# Mutational analysis of a minibinder designed against RelE

The target is the bacterial addiction module toxin RelE.

Target sequence: MNFRETKEFENDFKKLNKKFRSLPEDLERLKKLLTKEPLGVGKHFAVLHNSPSLSIVKARLACKYLKNSTSSLRVIYAYHEETKEIELIEFIELYFKSSKAREDFARLQEYLKAHKS

Starting binder sequence: NSEEEEARLERMIAETREDIEFLKEVLQSLQDAEKLLEAEGKDPEFLAFTQRSIRRTKEALRAAKERLARLLARQ

Here is the predicted structure of the unmutated complex.
């Protein structure tokens, strides 16, 4: 499994990592899960878009130091099935639920337009 | 032990509330997408997927709210 990050996600991660020091470990734990289950498993994952070669997923990212349900982090990622041998997950957005109500829809639309074919 | 049972019940309630909040976010994301797909009228398969996902999300949200009510009744 190959993992990439958009520039926008890298900026999100850098800002949030200042507040949530466990974030690198939390993200690595998510990557290990996604290697086995690219669309995630159970109630912590929701598919927002699905096409033959591309899926967009919203996921809850558990943060070790957040005990409150209003404190959860959210990840938006793309799963690309270009070939059966090469799979790619690209992280698009990371946000803190209390800071915004949902993902940046404009960012997601731009991503979909760039990878539509 | 009733103290451990109370703490477990409180954790189950908190987890169910978080599930409900996530489902509300997902529903909003899907409903926003549905509005754009209907206005554009160019991708009927994506619209159909989105509409099925909205129905499934509403069902999951209803089930989570019912579970929360049952847990609260046990307090």
């Amino acid at each position: 499994m190959n993992f990439r990050e958009t520039k926008e996600f890298e900026n999100d991660f850098k800002k949030l990592n200042k507040k949530f020091r466990s974030l690198p470990e939390d993200l690595e734990r998510l990557k290990k899960l996604l290697t086995k289950e690219p669309l995630g498993v159970g109630k912590h994952f929701a598919v927002l878009h699905n096409s033959p070669s591309l899926s967009i997923v919203k996921a809850r990212l558990a943060c070790k130091y957040l005990k409150n349900s209003t404190s959860s982090l959210r990840v938006i990622y793309a799963y690309h099935e270009e070939t059966k041998e090469i799979e790619l997950i690209e992280f698009i957005e990371l946000y803190f639920k209390s800071s915004k109500a949902r993902e940046d829809f404009a960012r997601l639309q731009e991503y979909l337009k760039a990878h539509k074919s | 032990n009733s103290e451990e049972e109370e703490a477990r019940l409180e954790r189950m309630i908190a987890e169910t509330r978080e599930d409900i909040e996530f489902l509300k976010e997902v529903l909003q994301s899907l409903q926003d997408a549905e509005k754009l797909l209907e206005a554009e009228g160019k991708d009927p398969e994506f619209l159909a997927f989105t509409q099925r996902s909205i129905r499934r999300t509403k069902e999951a949200l209803r089930a989570a709210k019912e579970r929360l009510a049952r847990l609260l009744a046990r307090q």

All structures and binding effects described here are computed predictions, not experimental measurements.

## 1. E25->I

The mutation E25->I, in the binder's first helix, ranks far lower than the starting design. E25 forms salt bridges with RelE K58 and R74, hydrogen bonds to Y95 and lies against K97. With isoleucine, the binder cannot be placed reliably on the target, probably because a hydrocarbon side chain replaces none of these polar interactions. The starting design remains the current lead.

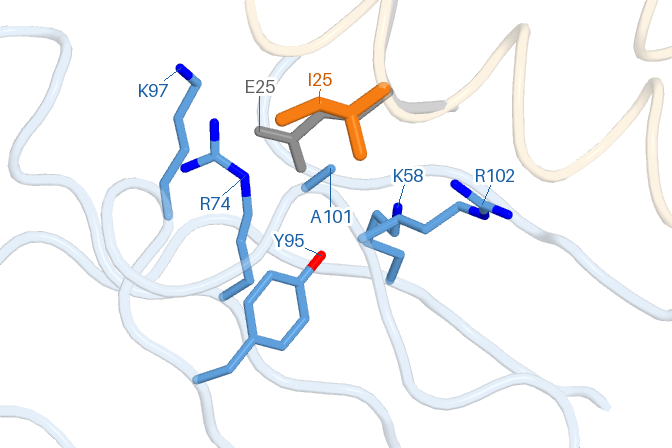
E25->I is overlaid on the earlier pose near RelE K58, R74, Y95 and K97, with the old side chain gray, the new one orange and target residues blue. Each close-up shows one of several predicted models, with close polar atoms joined by dashes; the discussion ignores those that don't recur across predictions.

## 2. F22->K

F22->K is expected to hurt severely and is not kept. From the first helix, the F22 ring packs against RelE H44, F45, A46, K58, A59, R60 and R74, whereas the lysine mutant has no dependable predicted binding mode. Lysine likely gives up the broad nonpolar surface of the ring while bringing a positive charge into an already basic site.

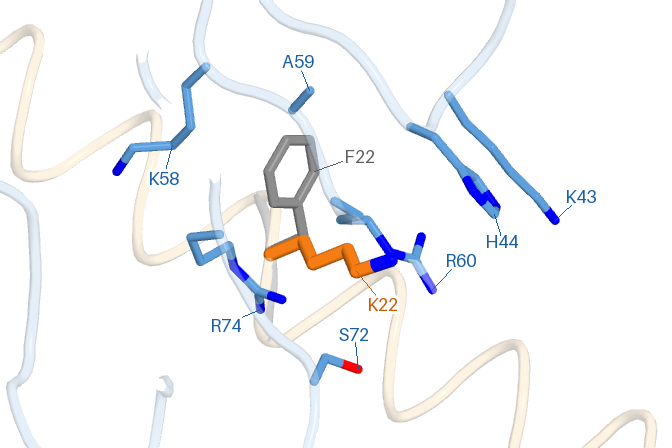
F22->K is superimposed on the earlier pose beside RelE H44, K58, R60 and R74.

## 3. F22->Y

The F22->Y mutant ranks far worse than the current lead, so phenylalanine stays. Tyrosine still touches RelE H44, R60 and R74 and hydrogen bonds to the backbone of H44 and K58, but it lacks the packing against F45, A46, K58 and A59. Elsewhere, binder E25 gains packing contacts and binder E21 loses its hold on RelE K97. Accommodating the hydroxyl may shift the ring, at a cost that the new hydrogen bonds do not repay.

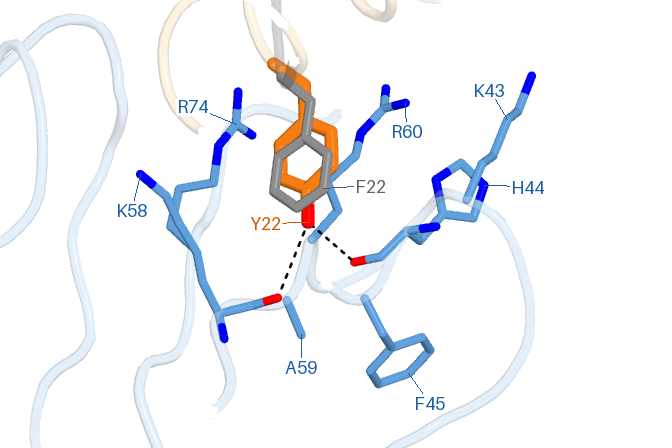
F22->Y is shown among RelE H44, F45, K58, R60 and R74.

## 4. L30->M

With L30->M, the design is expected to be a weaker binder, and the current lead is unchanged. L30, in the first helix, rests on RelE L48, while methionine only grazes V47. Binder E21 also loses its contacts with RelE K97, and binder E25 comes close to the like-charged RelE E103. The flexible methionine appears to cover this hydrophobic stretch of strand less well than leucine.

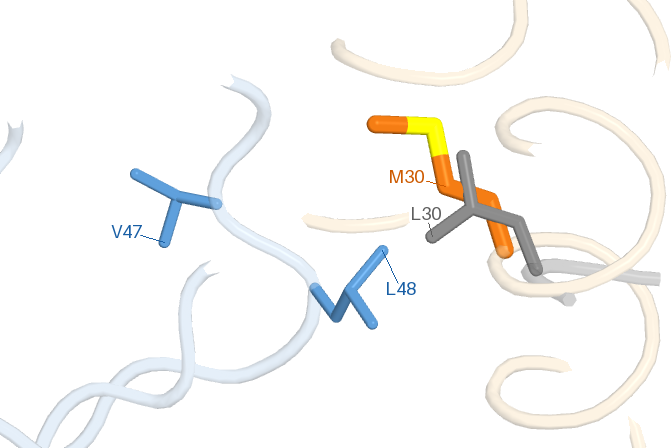
L30->M is shown next to RelE V47 and L48.

## 5. E25->K

E25->K is predicted to be very harmful and is set aside. It removes the carboxylate that pairs with RelE K58 and R74 and accepts a hydrogen bond from Y95, and no convincing complex is obtained. Repulsion between the new lysine and the target's basic side chains plausibly adds to that loss.

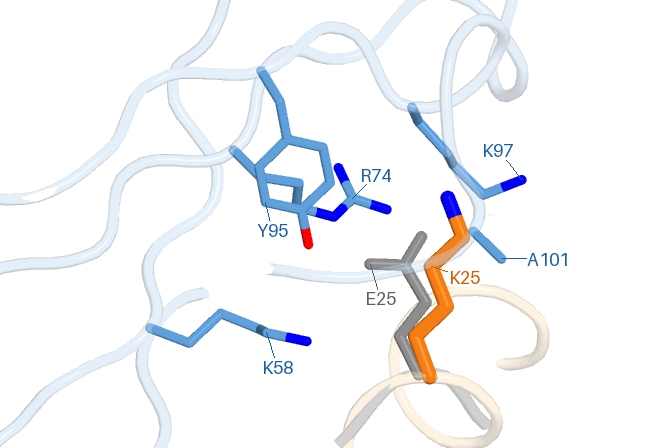
E25->K is placed on the earlier pose with RelE K58, R74, Y95 and K97.

## 6. L30->F

The L30->F mutant ranks higher and becomes the current lead. Where leucine contacts only RelE L48, phenylalanine reaches both V47 and L48. A larger, rigid ring probably covers this nonpolar surface more fully, enough to outweigh the loss of a salt bridge between binder E18 and RelE R60.

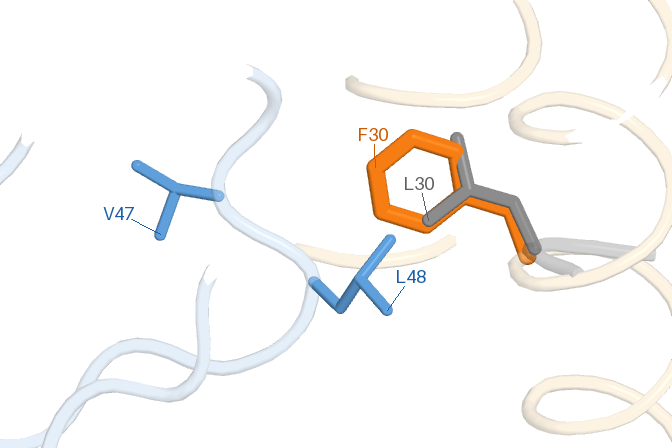
L30->F appears alongside RelE V47 and L48.

## 7. D32->M

D32->M leaves the ranking about the same and is not carried forward. D32, in the first helix, forms a salt bridge with RelE R102 and touches F105; methionine keeps only the F105 contact. Binder A33 gains packing against the same ring, while binder Q28 loses contact with RelE R102. Either the salt bridge contributes little or the added nonpolar contact offsets its loss.

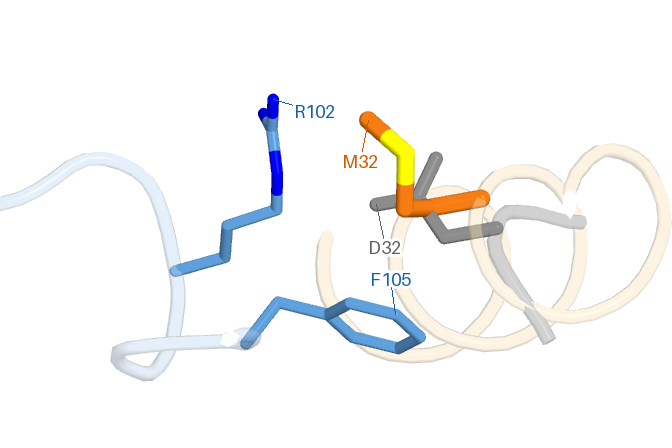
D32->M is shown with RelE R102 and F105.

## 8. E25->Q

The mutation E25->Q is expected to give a much weaker binder, and glutamate is retained. In the current lead, E25 pairs with RelE K58, R74 and K97 and hydrogen bonds to Y95. Glutamine has nearly the same shape and can still hydrogen bond, yet the mutant's position on the target is uncertain. Together with the isoleucine and lysine mutants, this points to the negative charge as the essential feature.

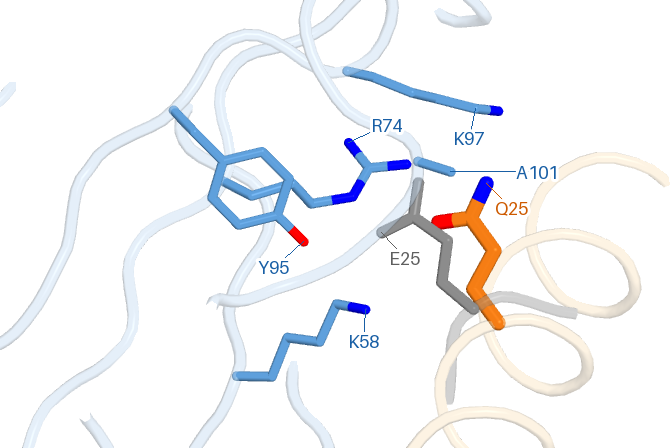
E25->Q is shown with RelE K58, R74, Y95 and K97.

## 9. F22->G

F22->G ranks far lower and is dropped. Glycine has no side chain to fill the space between RelE residues 44–46, 58–60 and R74, and no reliable arrangement of the complex emerges. The vacated site is the likely cause, and the flexibility of glycine may also destabilize the binder's helix.

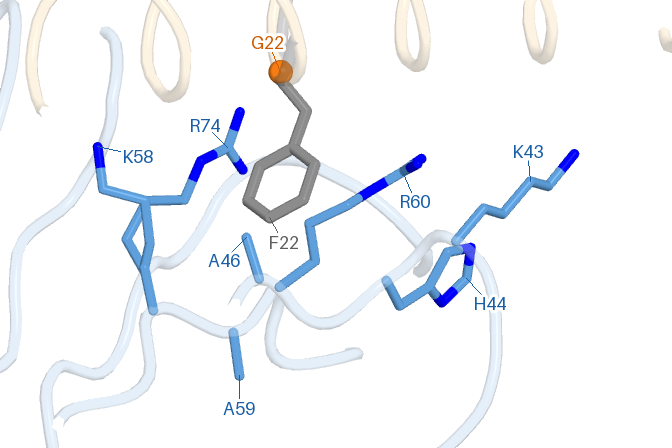
F22->G is overlaid on the earlier pose near RelE H44, A46, K58, R60 and R74.

## 10. F46->Q

F46->Q, in the binder's second helix, is predicted to be helpful and joins L30->F in the current lead. Phenylalanine lies against RelE H49; glutamine preserves that contact and adds a hydrogen bond to the backbone of N50. Binder E25 also gains packing against RelE K58, Y95 and R102. An amide may suit this position because it can engage a polar backbone group of the target strand, which a phenyl ring does poorly.

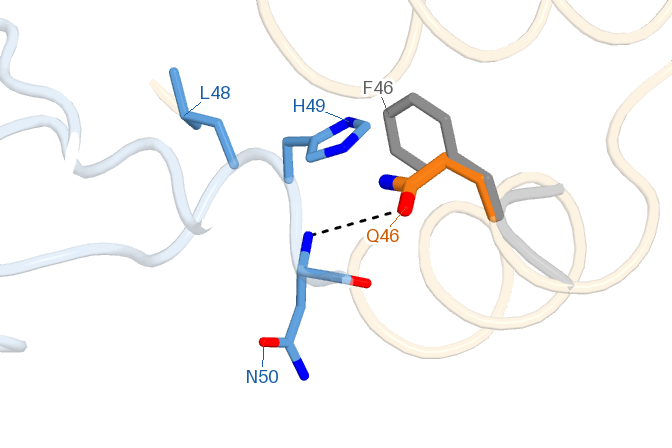
F46->Q is shown beside RelE L48, H49 and N50.

## 11. D32->G

D32->G is predicted to be harmless but brings no gain, so the current lead keeps aspartate. Glycine loses the salt bridge to RelE R102 and has only marginal contact with F105, and binder Q28 no longer rests on R102. Since neither methionine nor glycine changes the outcome appreciably, the side chain at position 32 seems to contribute little.

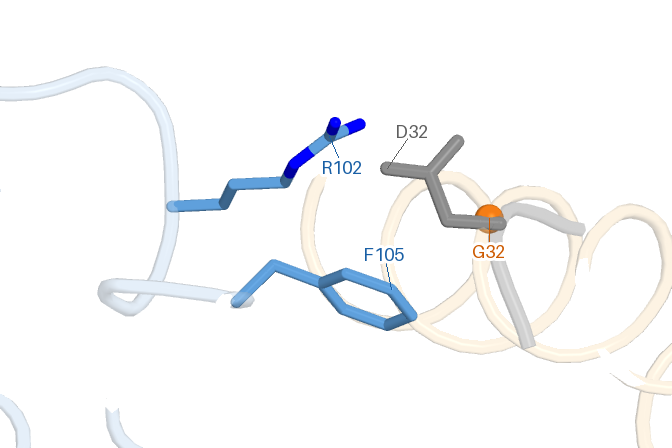
D32->G appears near RelE R102 and F105.

## 12. E15->H

The E15->H mutant ranks about level with the current lead and is not adopted. E15, in the first helix, forms salt bridges with RelE K43 and R60 and a hydrogen bond with H44, whereas histidine makes no persistent target contact. The contacts do not explain why this loss is tolerated.

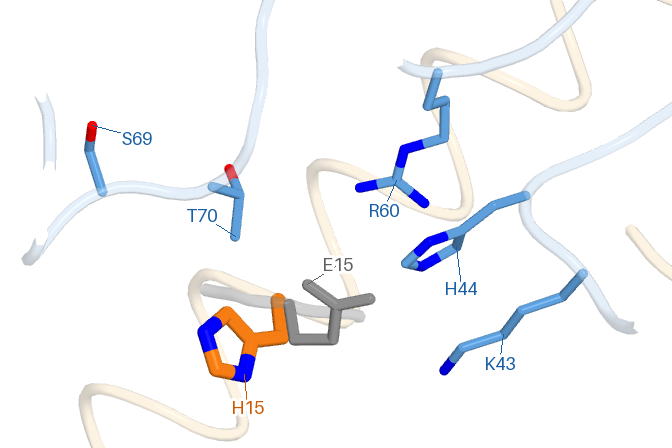
E15->H is shown with RelE K43, H44 and R60.

## 13. F22->V

F22->V is expected to hurt greatly, and the current lead stands. The ring that contacts RelE H44, F45, A46, K58, R60 and R74 gives way to a short branched side chain, and the binder's placement becomes unreliable. Hydrophobicity alone therefore seems insufficient; the site probably requires the reach and flat shape of phenylalanine too.

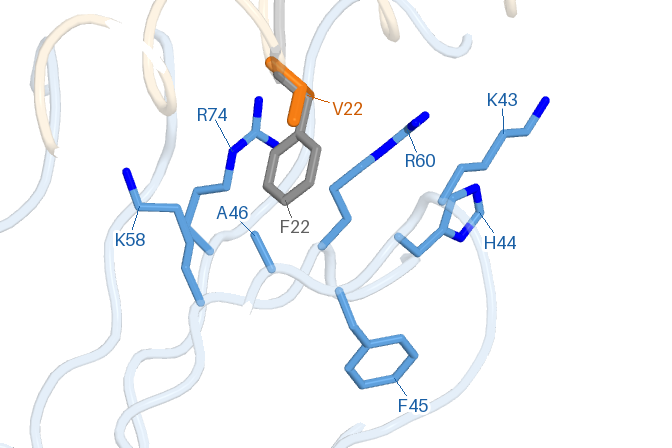
F22->V is superimposed on the earlier pose among RelE H44, F45, A46, K58, R60 and R74.

## 14. F22->Q

With F22->Q, the design ranks far worse, and the mutation is discarded. The binder adopts a different pose, in which glutamine hydrogen bonds to RelE R74 and lies against K97. The ring's packing against RelE residues 44–46, K58 and R60 is gone, suggesting that a polar amide cannot anchor the helix in its original position.

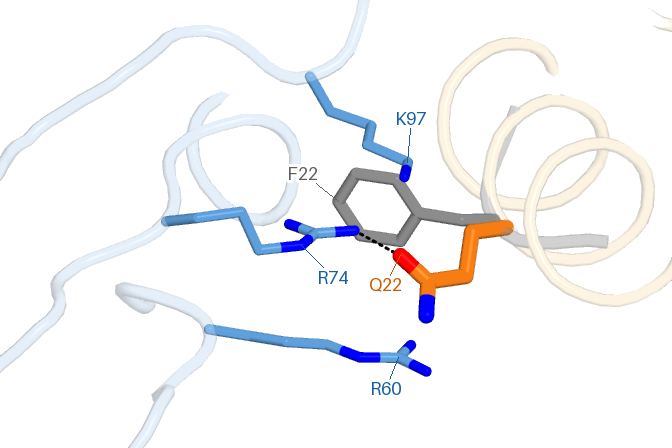
F22->Q is shown near RelE R60, R74 and K97, with the old binder overlaid on the new pose.

## 15. F22->E

The F22->E mutant is expected to be a far weaker binder and is not retained. Here too the pose changes, and glutamate forms salt bridges with RelE R60, R74 and K97 in place of the extensive aromatic packing. Although the surroundings are basic, complementary charge apparently cannot substitute for the fit of the ring.

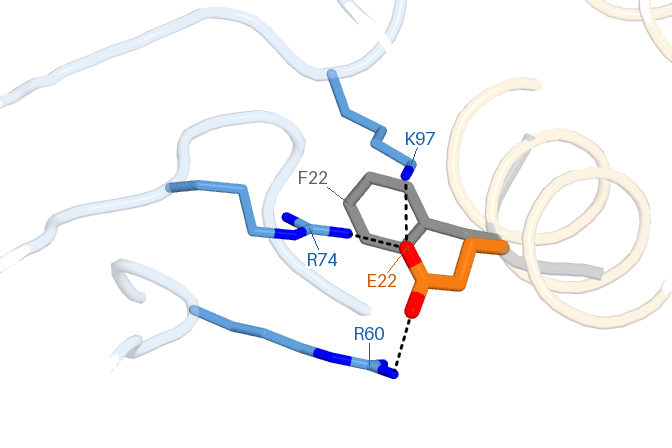
F22->E is shown with RelE R60, R74 and K97, with the old binder superimposed on the new pose.

## 16. S29->Y

S29->Y, in the first helix, is expected to help and is added to the current lead. Serine touches RelE L48 and hydrogen bonds to K58 and E103. Tyrosine gives up those hydrogen bonds but packs against L48, E103, F105 and L108, and it forms a new one with Q109. Binder E25 loses packing against RelE Y95 and R102 but is no longer close to the like-charged E103. The gain probably comes from the ring bridging nonpolar residues on the target's strand and helix.

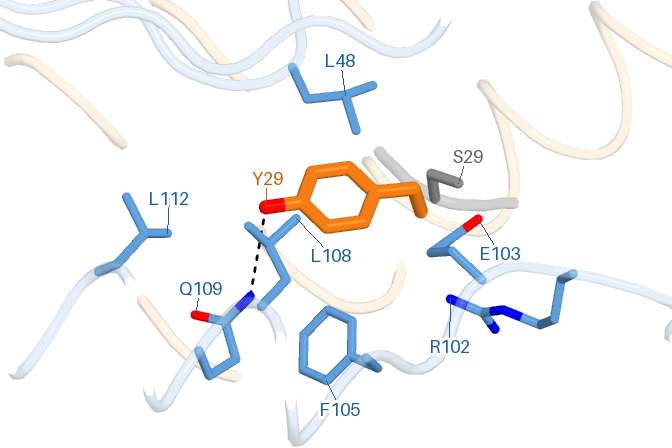
S29->Y is shown among RelE L48, E103, F105, L108 and Q109.

## 17. Q28->V

Q28->V is predicted to be neutral, leaving the current lead as it is. Q28, in the first helix, leans on RelE R102, which the shorter valine scarcely reaches. That contact appears to be of minor importance.

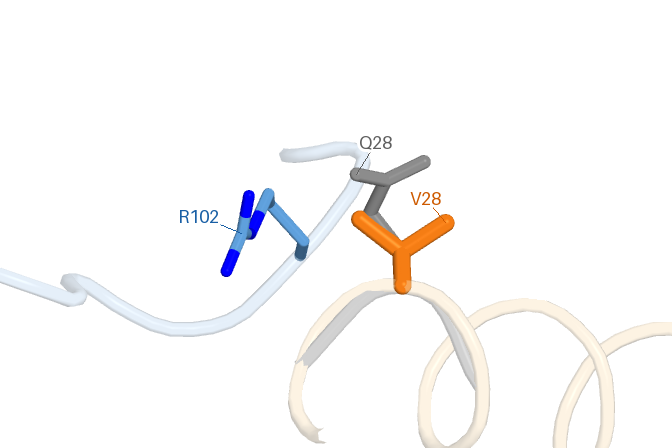
Q28->V is shown next to RelE R102.

## 18. Q28->D

The Q28->D mutant ranks much like the current lead, and glutamine stays. Aspartate only brushes RelE R102, and binder E25 loses its packing against RelE R74. No salt bridge with R102 replaces the glutamine contact, perhaps because aspartate is too short to form one.

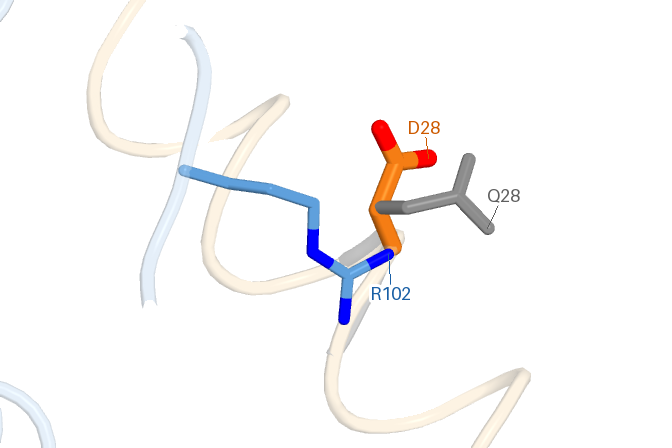
Q28->D appears beside RelE R102.

## 19. L36->M

L36->M is expected neither to help nor to hurt and is not carried forward. Leucine and methionine at this first-helix position both lie against RelE F105 and Q109. The two similarly sized nonpolar side chains seem interchangeable here.

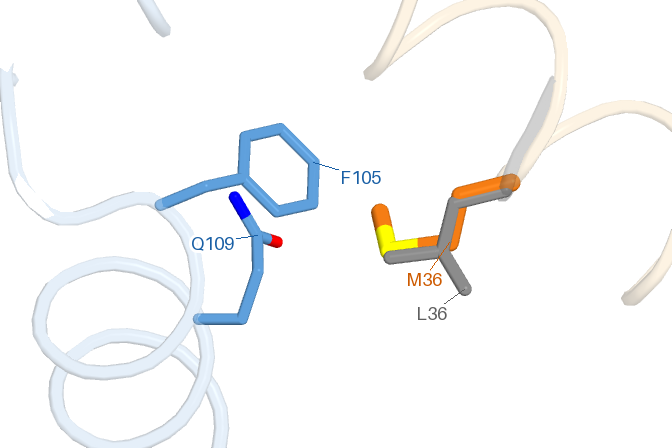
L36->M is shown with RelE F105 and Q109.

## Final design and interface preferences

The best design combines L30->F, F46->Q and S29->Y. It ranks far higher than the starting design, and its interface is predicted with confidence.

Final binder sequence: NSEEEEARLERMIAETREDIEFLKEVLQYFQDAEKLLEAEGKDPEQLAFTQRSIRRTKEALRAAKERLARLLARQ

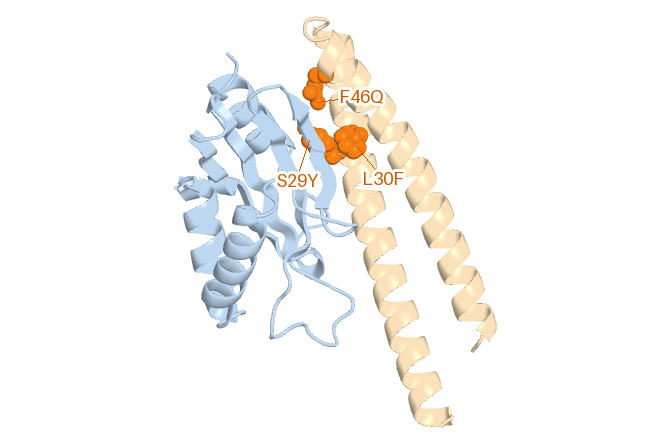
The final complex shows RelE in pale blue and the binder in pale orange, with the mutated side chains Y29, F30 and Q46 as orange spheres.

The predictions favor a binder anchored by F22 and E25 on its first helix. Position 22 calls for a plain aromatic ring between RelE residues 44–46, 58–60 and R74; the smaller, polar and charged replacements tested, and even tyrosine, all rank far lower. Position 25 calls for a negative charge facing RelE K58, R74 and K97, and neutralizing or reversing it is predicted to be very harmful.

Around these anchors, the predictions favor aromatic side chains on the target's nonpolar surface. Binder Y29 spans RelE L48, F105 and L108 and hydrogen bonds to Q109. Binder F30, which rests on RelE L48 in the final model, is preferred to leucine, while methionine there is best avoided. On the second helix, glutamine is preferred to phenylalanine at position 46 and hydrogen bonds to RelE H49 in the final model.

Binder positions 15, 28, 32 and 36 tolerate the mutations tested, even where salt bridges are lost, so a modelled contact alone does not show that a residue matters. Binder E18, D19, V26 and F49 also contact RelE, but their contributions are untested. Overall, the predictions favor preserving the ring at 22 and the carboxylate at 25, with aromatic packing at 29 and 30 and a hydrogen-bonding side chain at 46.